# An antibody Fv against a PadR-domain regulator

The target is a transcription regulator PadR N-terminal domain-containing protein from Gemmatimonadota: MSNTSFLAGTLELIVLQLLRAEPTNGYDLTLRIQAISNDVLNVNAGSLYPALYRLEQRGLLRATWEKSESGRRTKVYSVTTAGRSHLSEQLESWERFSGAVAAILRVT

The starting Fv is: VH: QVQLVQSGAEVKKPGASVKVSCKASGYSFTGYYTHWVRQAPGQGLEWMGYINAADGNTKYNEKFRGKATMTSDTSASTAYMELSSLRSDDTAVYYCARRSLPYVGLAYWGQGTTVTVSS VL: DIVMTQSPSTLSASVGDRVTITCKASQDIEDWLAWYQQKPGKAPKLLISDASTLVSGVPSRFSGSGSGTEFTLTISSLQPDDFATYFCQQLETTPLTFGQGTKLEIK

Predicted structure:
């Protein structure tokens, strides 16, 4: 439906997490985000591709061009060694942040 | 628990076809590619390709293009691989597999399906 | 296609030995390499991710090293459970090719 509103850096965290497991193109990445999140997270091209671009420019992703089964050329992204290190740090920060927020929200 | 359960062993004659199934459970089937790997008797592992269940897109190792056709049924959380025009050298164990977060590599494997092609 | 070449093809060793298996890639794959163990009649088991990351639950006597085109799997003190066939696989680009395997046999 509409694009999901993200806390700063959360989309980039999601992108790194999924691309570490399976390098993919941007379109397939949107489908994976929707599937894994049970359609809670919806990401369109207007949000996703700027995030991919920023991650690539920072050296956290790299990309190769591959020909899809349909014959179209697609840009396949994979996580670099720097990207894996960054992901580990961000996952730790996220666990602390999300745990803290969850604890506060349970207070009446 | 992530689990991949494959269909049972098959014995076929040359020229026939076979469809191997791989039922996934314990994860969002459309969130991960299903990979197929073959192992001929006494031989090594060969990557055959993968299917993205979310949109049905596939990538084949060119060696198996035309031999293997990978499909999926998302409502059944099941991937399929059909082998056509079977020959004796298609005799092998066929595995489905999936990558795991946070690892690089195929961490989850089906039990394998033995396909035997003999006269 | 990236060709993965393992050596040796067969290795005989005794319990307690230090064993090293090598894997060469035909082009630079950085650290996009996995190591698997396979026992007869069983599916492969992932041992090492990213050339050197030990998968959870795998004994610490297993280790991996290397980057670029040359990689090694080492078992520091061989145990009876380690007699199996070992495969490397590159995951840098499709087709995601395996090495031909190294059979580790009891001497």
């Amino acid at each position: 439906m509409s694009n999901t509103s993200f806390l700063a850096g959360t989309l980039e965290l999601i992108v790194l997490q999924l691309l570490r497991a399976e390098p993919t193109n941007g379109y397939d990445l949107t489908l994976r985000i929707q599937a894994i999140s049970n359609d809670v997270l919806n990401v369109n091209a207007g949000s996703l591709y700027p995030a991919l671009y920023r991650l690539e420019q920072r050296g956290l992703l790299r990309a190769t061009w591959e020909k899809s089964e349909s014959g179209r050329r697609t840009k396949v992204y994979s996580v670099t060694t720097a990207g894996r290190s960054h992901l580990s740090e961000q996952l730790e920060s996220w666990e602390r942040f999300s745990g803290a927020v969850a604890a506060i929200l349970r207070v009446t | 628990q992530v689990q991949l359960v494959q269909s049972g062993a098959e014995v076929k004659k040359p020229g026939a076809s076979v469809k191997v199934s791989c039922k996934a459970s314990g994860y969002s089937f459309t969130g991960y590619y299903t990979h197929w790997v073959r192992q001929a008797p006494g031989q090594g592992l060969e990557w055959m390709g993968y299917i993205n269940a979310a949109d049905g897109n596939t990538k084949y190792n060119e060696k198996f293009r035309g031999k293997a056709t990978m499909t999926s049924d998302t409502s059944a959380s099941t991937a399929y691989m059909e082998l056509s025009s079977l020959r004796s050298d298609d005799t092998a164990v066929y595995y489905c597999a999936r990558r795991s977060l946070p690892y690089v590599g195929l961490a989850y494997w089906g039990q394998g399906t033995t396909v035997t092609v003999s006269s | 296609d990236i060709v993965m070449t393992q050596s040796p093809s067969t290795l005989s060793a005794s319990v307690g030995d230090r064993v090293t298996i090598t894997c060469k890639a035909s082009q630079d794959i950085e650290d996009w390499l996995a190591w698997y163990q396979q026992k007869p009649g069983k599916a492969p088991k992932l041992l090492i991710s990213d050339a050197s990351t030990l998968v959870s639950g795998v004994p610490s006597r297993f280790s991996g090293s290397g980057s670029g085109t040359e990689f090694t799997l080492t078992i520091s003190s061989l145990q009876p459970d380690d007699f199996a066939t070992y495969f490397c696989q590159q995951l840098e680009t499709t087709p995601l090719t395996f090495g031909q395997g190294t059979k580790l046999e009891i001497k």

The site centres on the target's A21–N25 loop and its flanking helices, which present R20, Y27, D28, L31, R32, A35 and I36. It extends to R62, E69 and R84.

Binder residues are marked HC (heavy chain) or LC (light chain), with sequential numbering along each chain; unmarked residues are the target's. All structures and binding outcomes here are computed, with no measurements behind them. Each mutant is built from and compared with the reference, the best design so far.

## CDR-H3 and the CDR1 loops

Is HC L101Q harmful or helpful to the complex?

Prediction: harmful. In CDR-H3, HC L101 rests against A21, while the glutamine mutant cannot be placed reliably. A polar amide probably suits alanine's methyl group less well than leucine does.

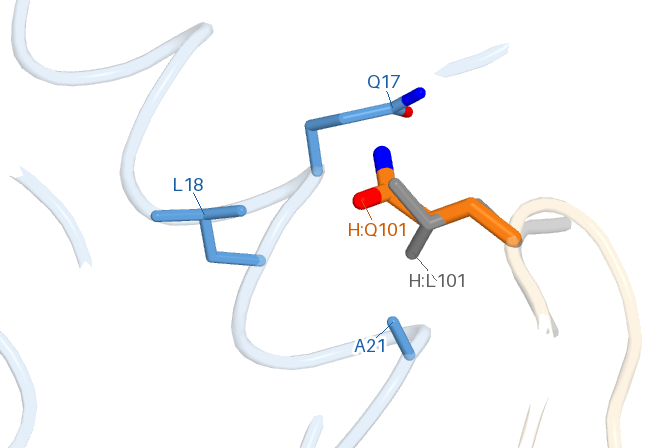
HC L101Q beside Q17, L18 and A21, with the old side chain gray, the new one orange and target residues blue. Throughout, dashed lines are the polar contacts of just the one model drawn; only those that persist from model to model count as bonds in the text.

So if we introduce HC Y33H and HC R99L, does binding go down?

Prediction: yes, it drops. HC Y33 hydrogen-bonds to D28, and HC R99 forms a salt bridge with E22. The mutant's pose is uncertain, and disturbing either acid's partner could explain the loss.

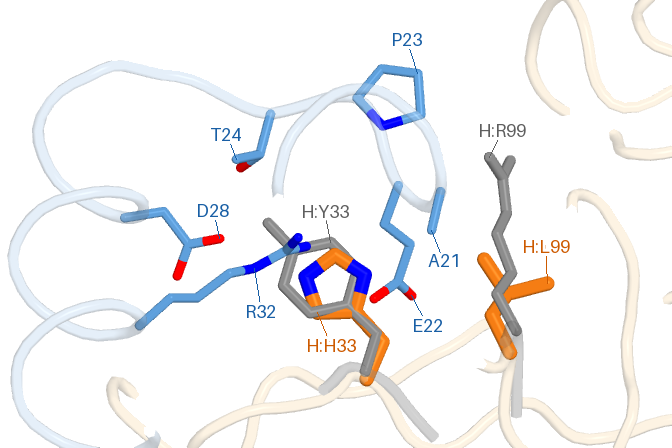
HC Y33H and HC R99L near A21, E22 and D28.

What do HC G31Q and HC Y33K do to binding?

Prediction: they impair it. The HC G31 backbone hydrogen-bonds to R32, and HC Y33 lies against E22. No dependable pose emerges. Lysine's charge might suit this acidic patch, but losing the ring, or glycine's flexibility, may cost more.

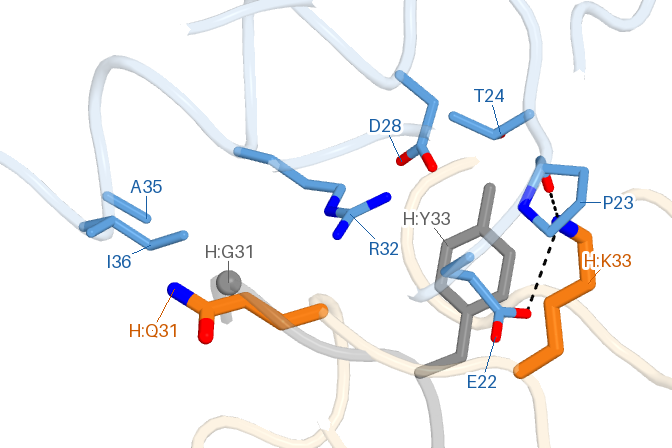
HC G31Q and HC Y33K near E22, D28 and R32.

How does complex formation fare with HC S28L and LC W32D?

Prediction: it is disfavoured. HC S28 hydrogen-bonds to the A35 backbone, and LC W32 covers P23, S78 and V79. The new contacts are unresolved, but leucine lacks the hydroxyl and aspartate the broad ring, so either may be responsible.

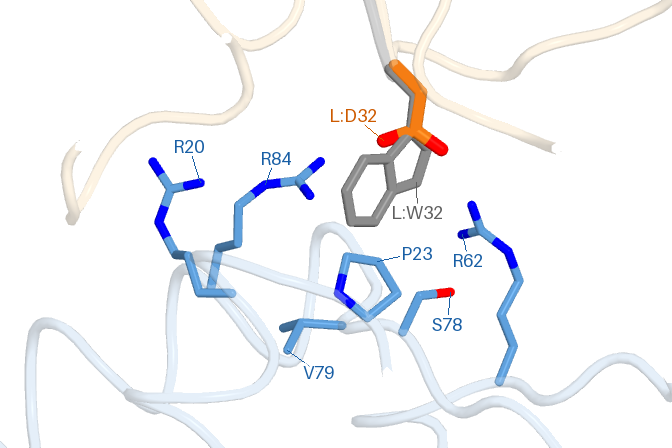
LC W32D, laid onto the reference pose, near P23, S78 and V79.

## The edge at R62 and E69

How do HC T58I and LC E92Y affect the thermodynamic favourability of binding?

Prediction: it goes up. HC position 58 only grazes E69 with either residue, while LC position 92 trades a salt bridge with R62 for a glancing contact. These contacts do not explain the gain. Both changes enter the reference.

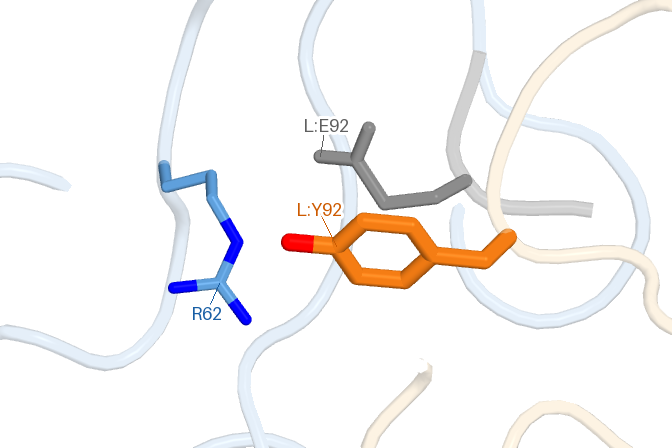
LC E92Y beside R62.

## The central loop and flanking helices

What's the verdict on HC R99N with LC S49D?

Prediction: unfavourable, with much weaker binding. HC R99 lies along A21 and E22 and hydrogen-bonds to the A21 backbone, whereas framework residue LC S49 just brushes R20. The mutant has no trustworthy pose; asparagine may be too short to reach the loop.

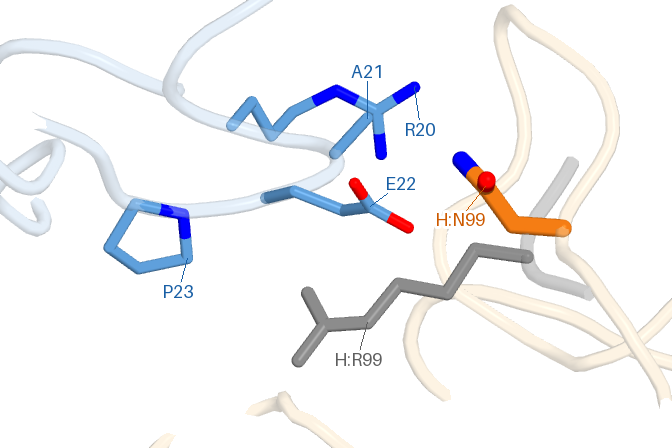
HC R99N against the target's R20–P23 stretch.

Are HC T30E and HC R99H harmful or helpful together?

Prediction: very harmful. HC T30 scarcely meets A35, so suspicion falls on replacing arginine with the shorter, mostly neutral histidine. With paired changes and an uncertain pose, that remains an inference.

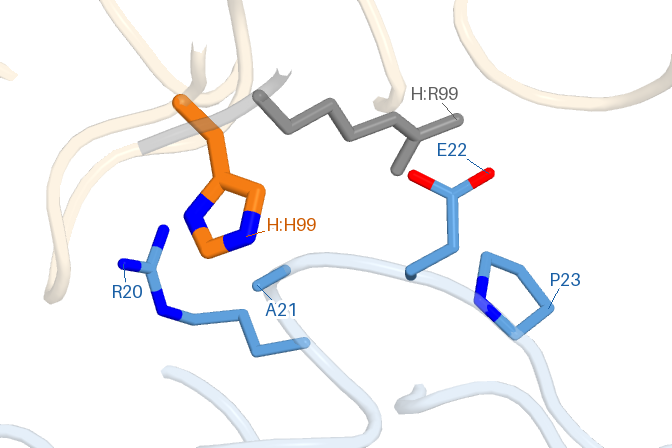
HC R99H near A21 and E22.

If we introduce HC A54L and HC P102L, does binding go down?

Prediction: no, it holds about steady. HC position 54 still rests on L31, and HC position 102 keeps its backbone hydrogen bond to R20. HC L101 gains a backbone hydrogen bond to Q17 while HC S28 loses packing against A35, perhaps an even trade. Neither change is kept.

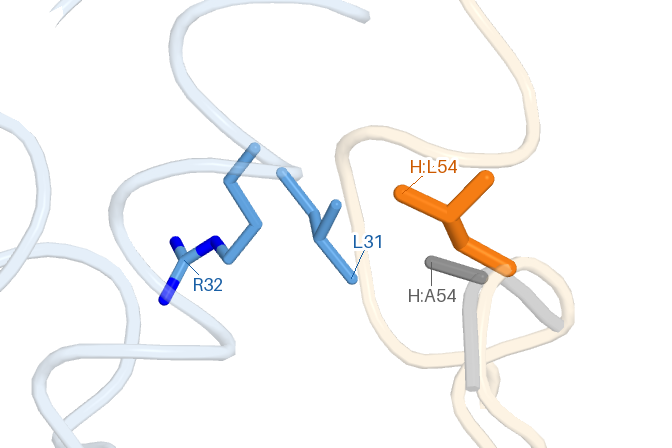
HC A54L beside L31 and R32.

What do HC T30G and HC Y103F do to binding?

Prediction: they leave it essentially unchanged. Before and after, these positions only skim the target, near A35 and A21 respectively, which may explain their tolerance. Elsewhere, HC D55 gains contact with L31 and HC Y33 loses a backbone hydrogen bond to E22. The reference stands.

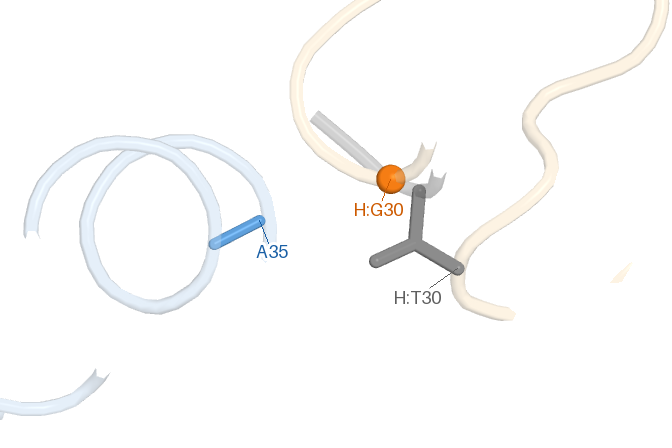
HC T30G beside A35.

What happens to complex formation with HC I58K and HC R99L?

Prediction: it is strongly disfavoured. HC I58 has only marginal contact with E69, while HC R99 holds the central loop. The mutant cannot be positioned with confidence, but leucine cannot donate arginine's hydrogen bond to A21, a plausible cause.

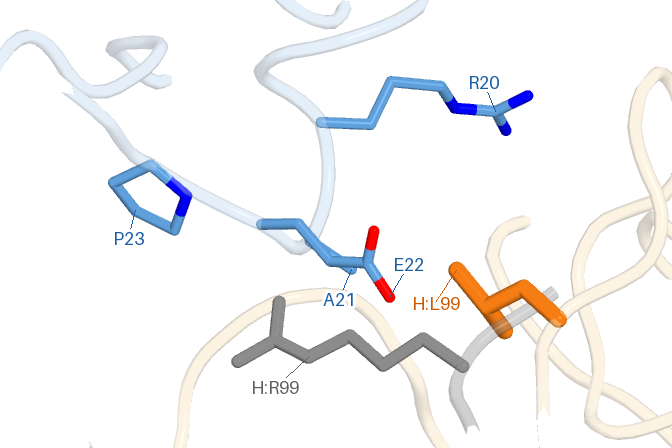
HC R99L near A21 and E22.

How is the favourability of binding affected by HC Y33F and HC R99Q?

Prediction: it falls sharply. Phenylalanine lacks the hydroxyl that tyrosine offers D28, and glutamine brings less reach and no charge to A21 and E22. No reliable complex emerges, and the two effects cannot be separated.

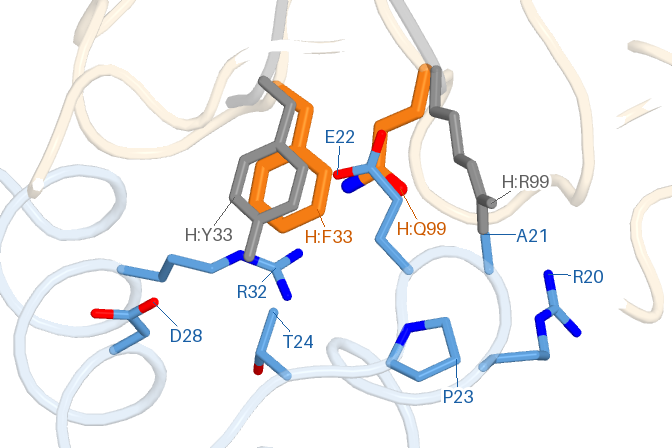
HC Y33F and HC R99Q near A21, E22 and D28.

## The charged patches at R84 and D28

What's the verdict on LC D31W with LC D50Q?

Prediction: unfavourable, with far weaker binding. Both aspartates form salt bridges with R84, and LC D50 also pairs with R20. The replacements' contacts are unknown, but neutral side chains presumably leave this basic patch without its countercharges.

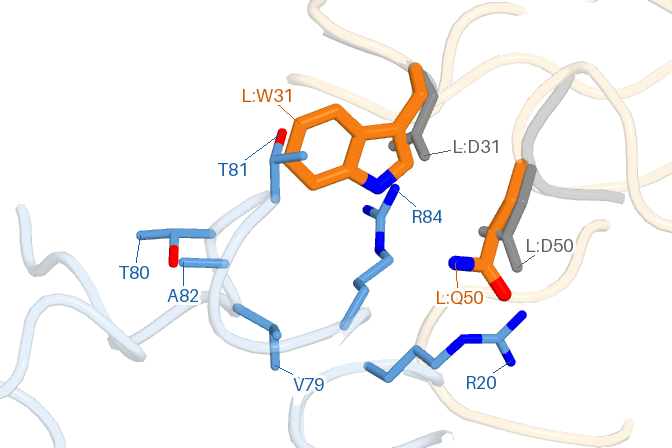
LC D31W and LC D50Q, laid onto the reference pose, near R20 and R84.

Is HC N52F harmful or helpful to the complex?

Prediction: very helpful. In CDR-H2, asparagine's hydrogen bond to D28 gives way to a ring lying across D28, L31 and R32. Covering this helix face, including the carbon stems of its charged residues, seems worth more than that bond. HC D55 also settles against Y27 and L31, and HC I58 against E69, although HC Y33 and HC R99 lose some contact with the central loop. The change joins the reference.

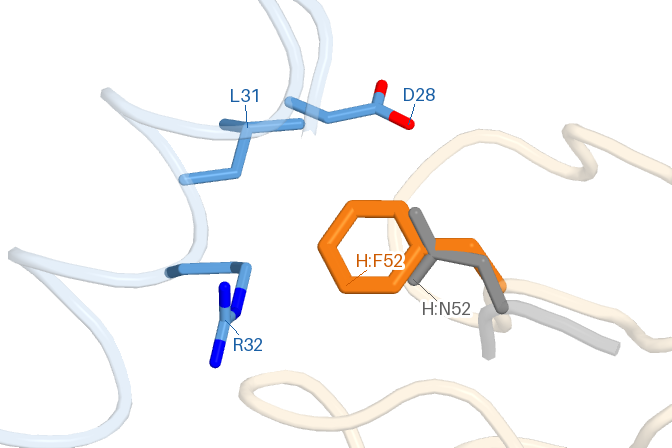
HC N52F beside D28, L31 and R32.

So if we introduce LC D50P, does binding go down?

Prediction: yes, steeply. LC D50 bridges R20 and R84, and the proline mutant finds no convincing pose. Losing the charge is a likely cause, though proline may also distort CDR-L2.

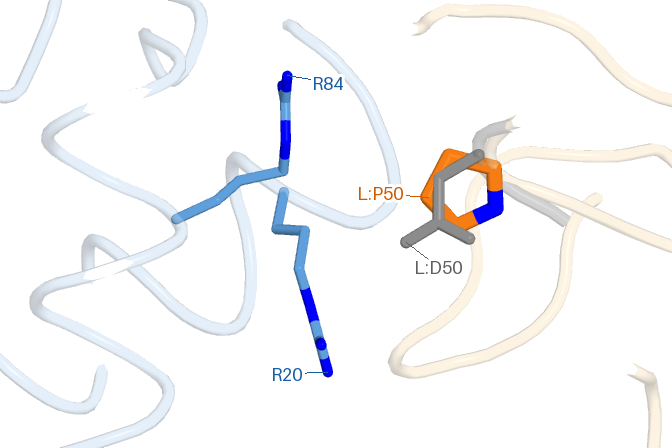
LC D50P near R20 and R84.

What do HC D55S and HC P102K do to binding?

Prediction: they enhance it. HC D55 puts a negative charge near D28; serine replaces that likely repulsion with a hydrogen bond and stays against Y27. HC position 102 goes from grazing Q17 to hydrogen-bonding to R20 through its backbone. HC Y33 also gains packing against D28, and HC L101 against I36. Either change could drive the gain, and both are carried forward.

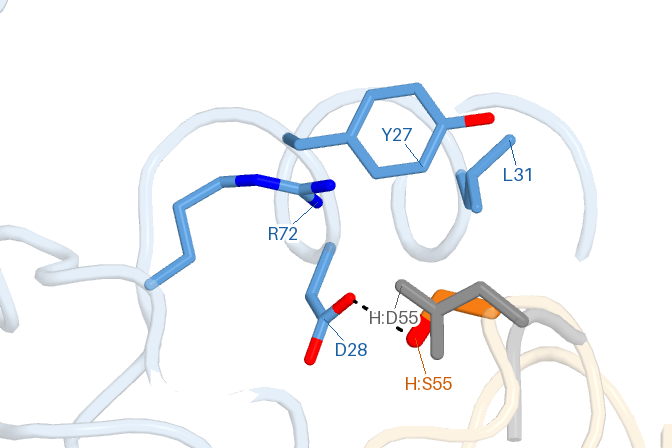
HC D55S near Y27, D28 and L31.

## The helix face from D28 to I36

How does complex formation fare with HC F52N and HC A54G?

Prediction: it is disfavoured. Asparagine hardly reaches D28 where phenylalanine spans D28, L31 and R32, and glycine gives up most of alanine's contact with L31. HC Y33 also loses its packing against D28. The earlier single change at HC position 52 suggests that the missing ring contributes.

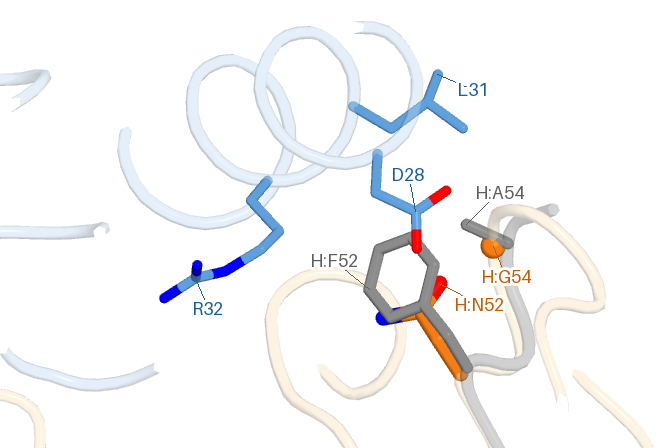
HC F52N and HC A54G beside D28, L31 and R32.

How does HC Y32F affect the favourability of binding?

Prediction: it is essentially unaffected. Either ring rests against I36, so the hydroxyl appears dispensable on this nonpolar surface. The reference keeps tyrosine.

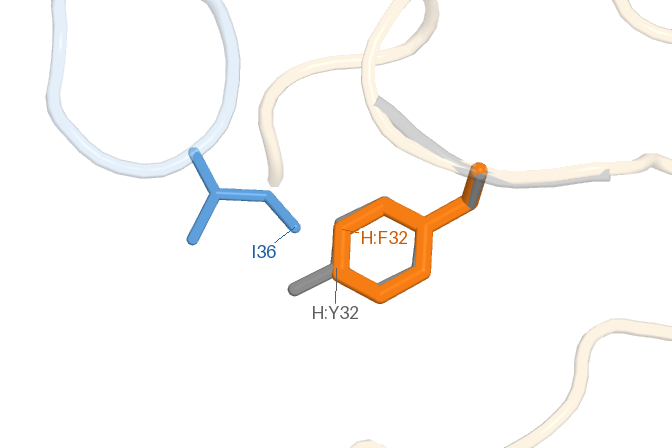
HC Y32F beside I36.

## The whole interface

The best design carries HC N52F, HC D55S, HC T58I, HC P102K and LC E92Y. Its interface is confidently modelled, and it is predicted to bind far better than the start.

Its sequence is: VH: QVQLVQSGAEVKKPGASVKVSCKASGYSFTGYYTHWVRQAPGQGLEWMGYIFAASGNIKYNEKFRGKATMTSDTSASTAYMELSSLRSDDTAVYYCARRSLKYVGLAYWGQGTTVTVSS VL: DIVMTQSPSTLSASVGDRVTITCKASQDIEDWLAWYQQKPGKAPKLLISDASTLVSGVPSRFSGSGSGTEFTLTISSLQPDDFATYFCQQLYTTPLTFGQGTKLEIK

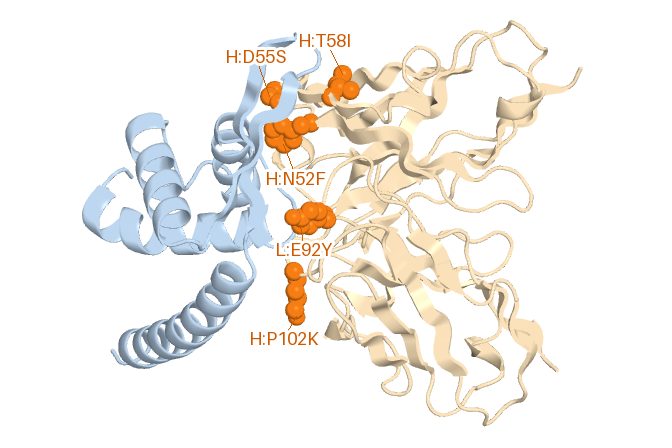
The final complex, with the target pale blue, the binder pale orange and side chains that differ from the start as orange spheres.

So what does this target want? Along the D28–I36 helix, the predictions favour nonpolar cover: above all phenylalanine at HC 52, with alanine or leucine at HC 54 and tyrosine or phenylalanine at HC 32. Beside D28, they favour neutral hydrogen-bond donors, HC Y33 and HC S55, although that evidence comes from paired changes. HC I58, HC K102 and LC Y92 are likewise supported only in pairs.

Around the central loop, they favour keeping arginine at HC 99, leucine at HC 101 and tryptophan at LC 32. Every mutant lacking that arginine fares worse, though each carries a second change. Opposite R20 and R84, they favour aspartates at LC 31 and, most clearly, LC 50.

The predictions argue against removing these charge partners, placing an acid next to D28, or swapping the packing residues for polar ones.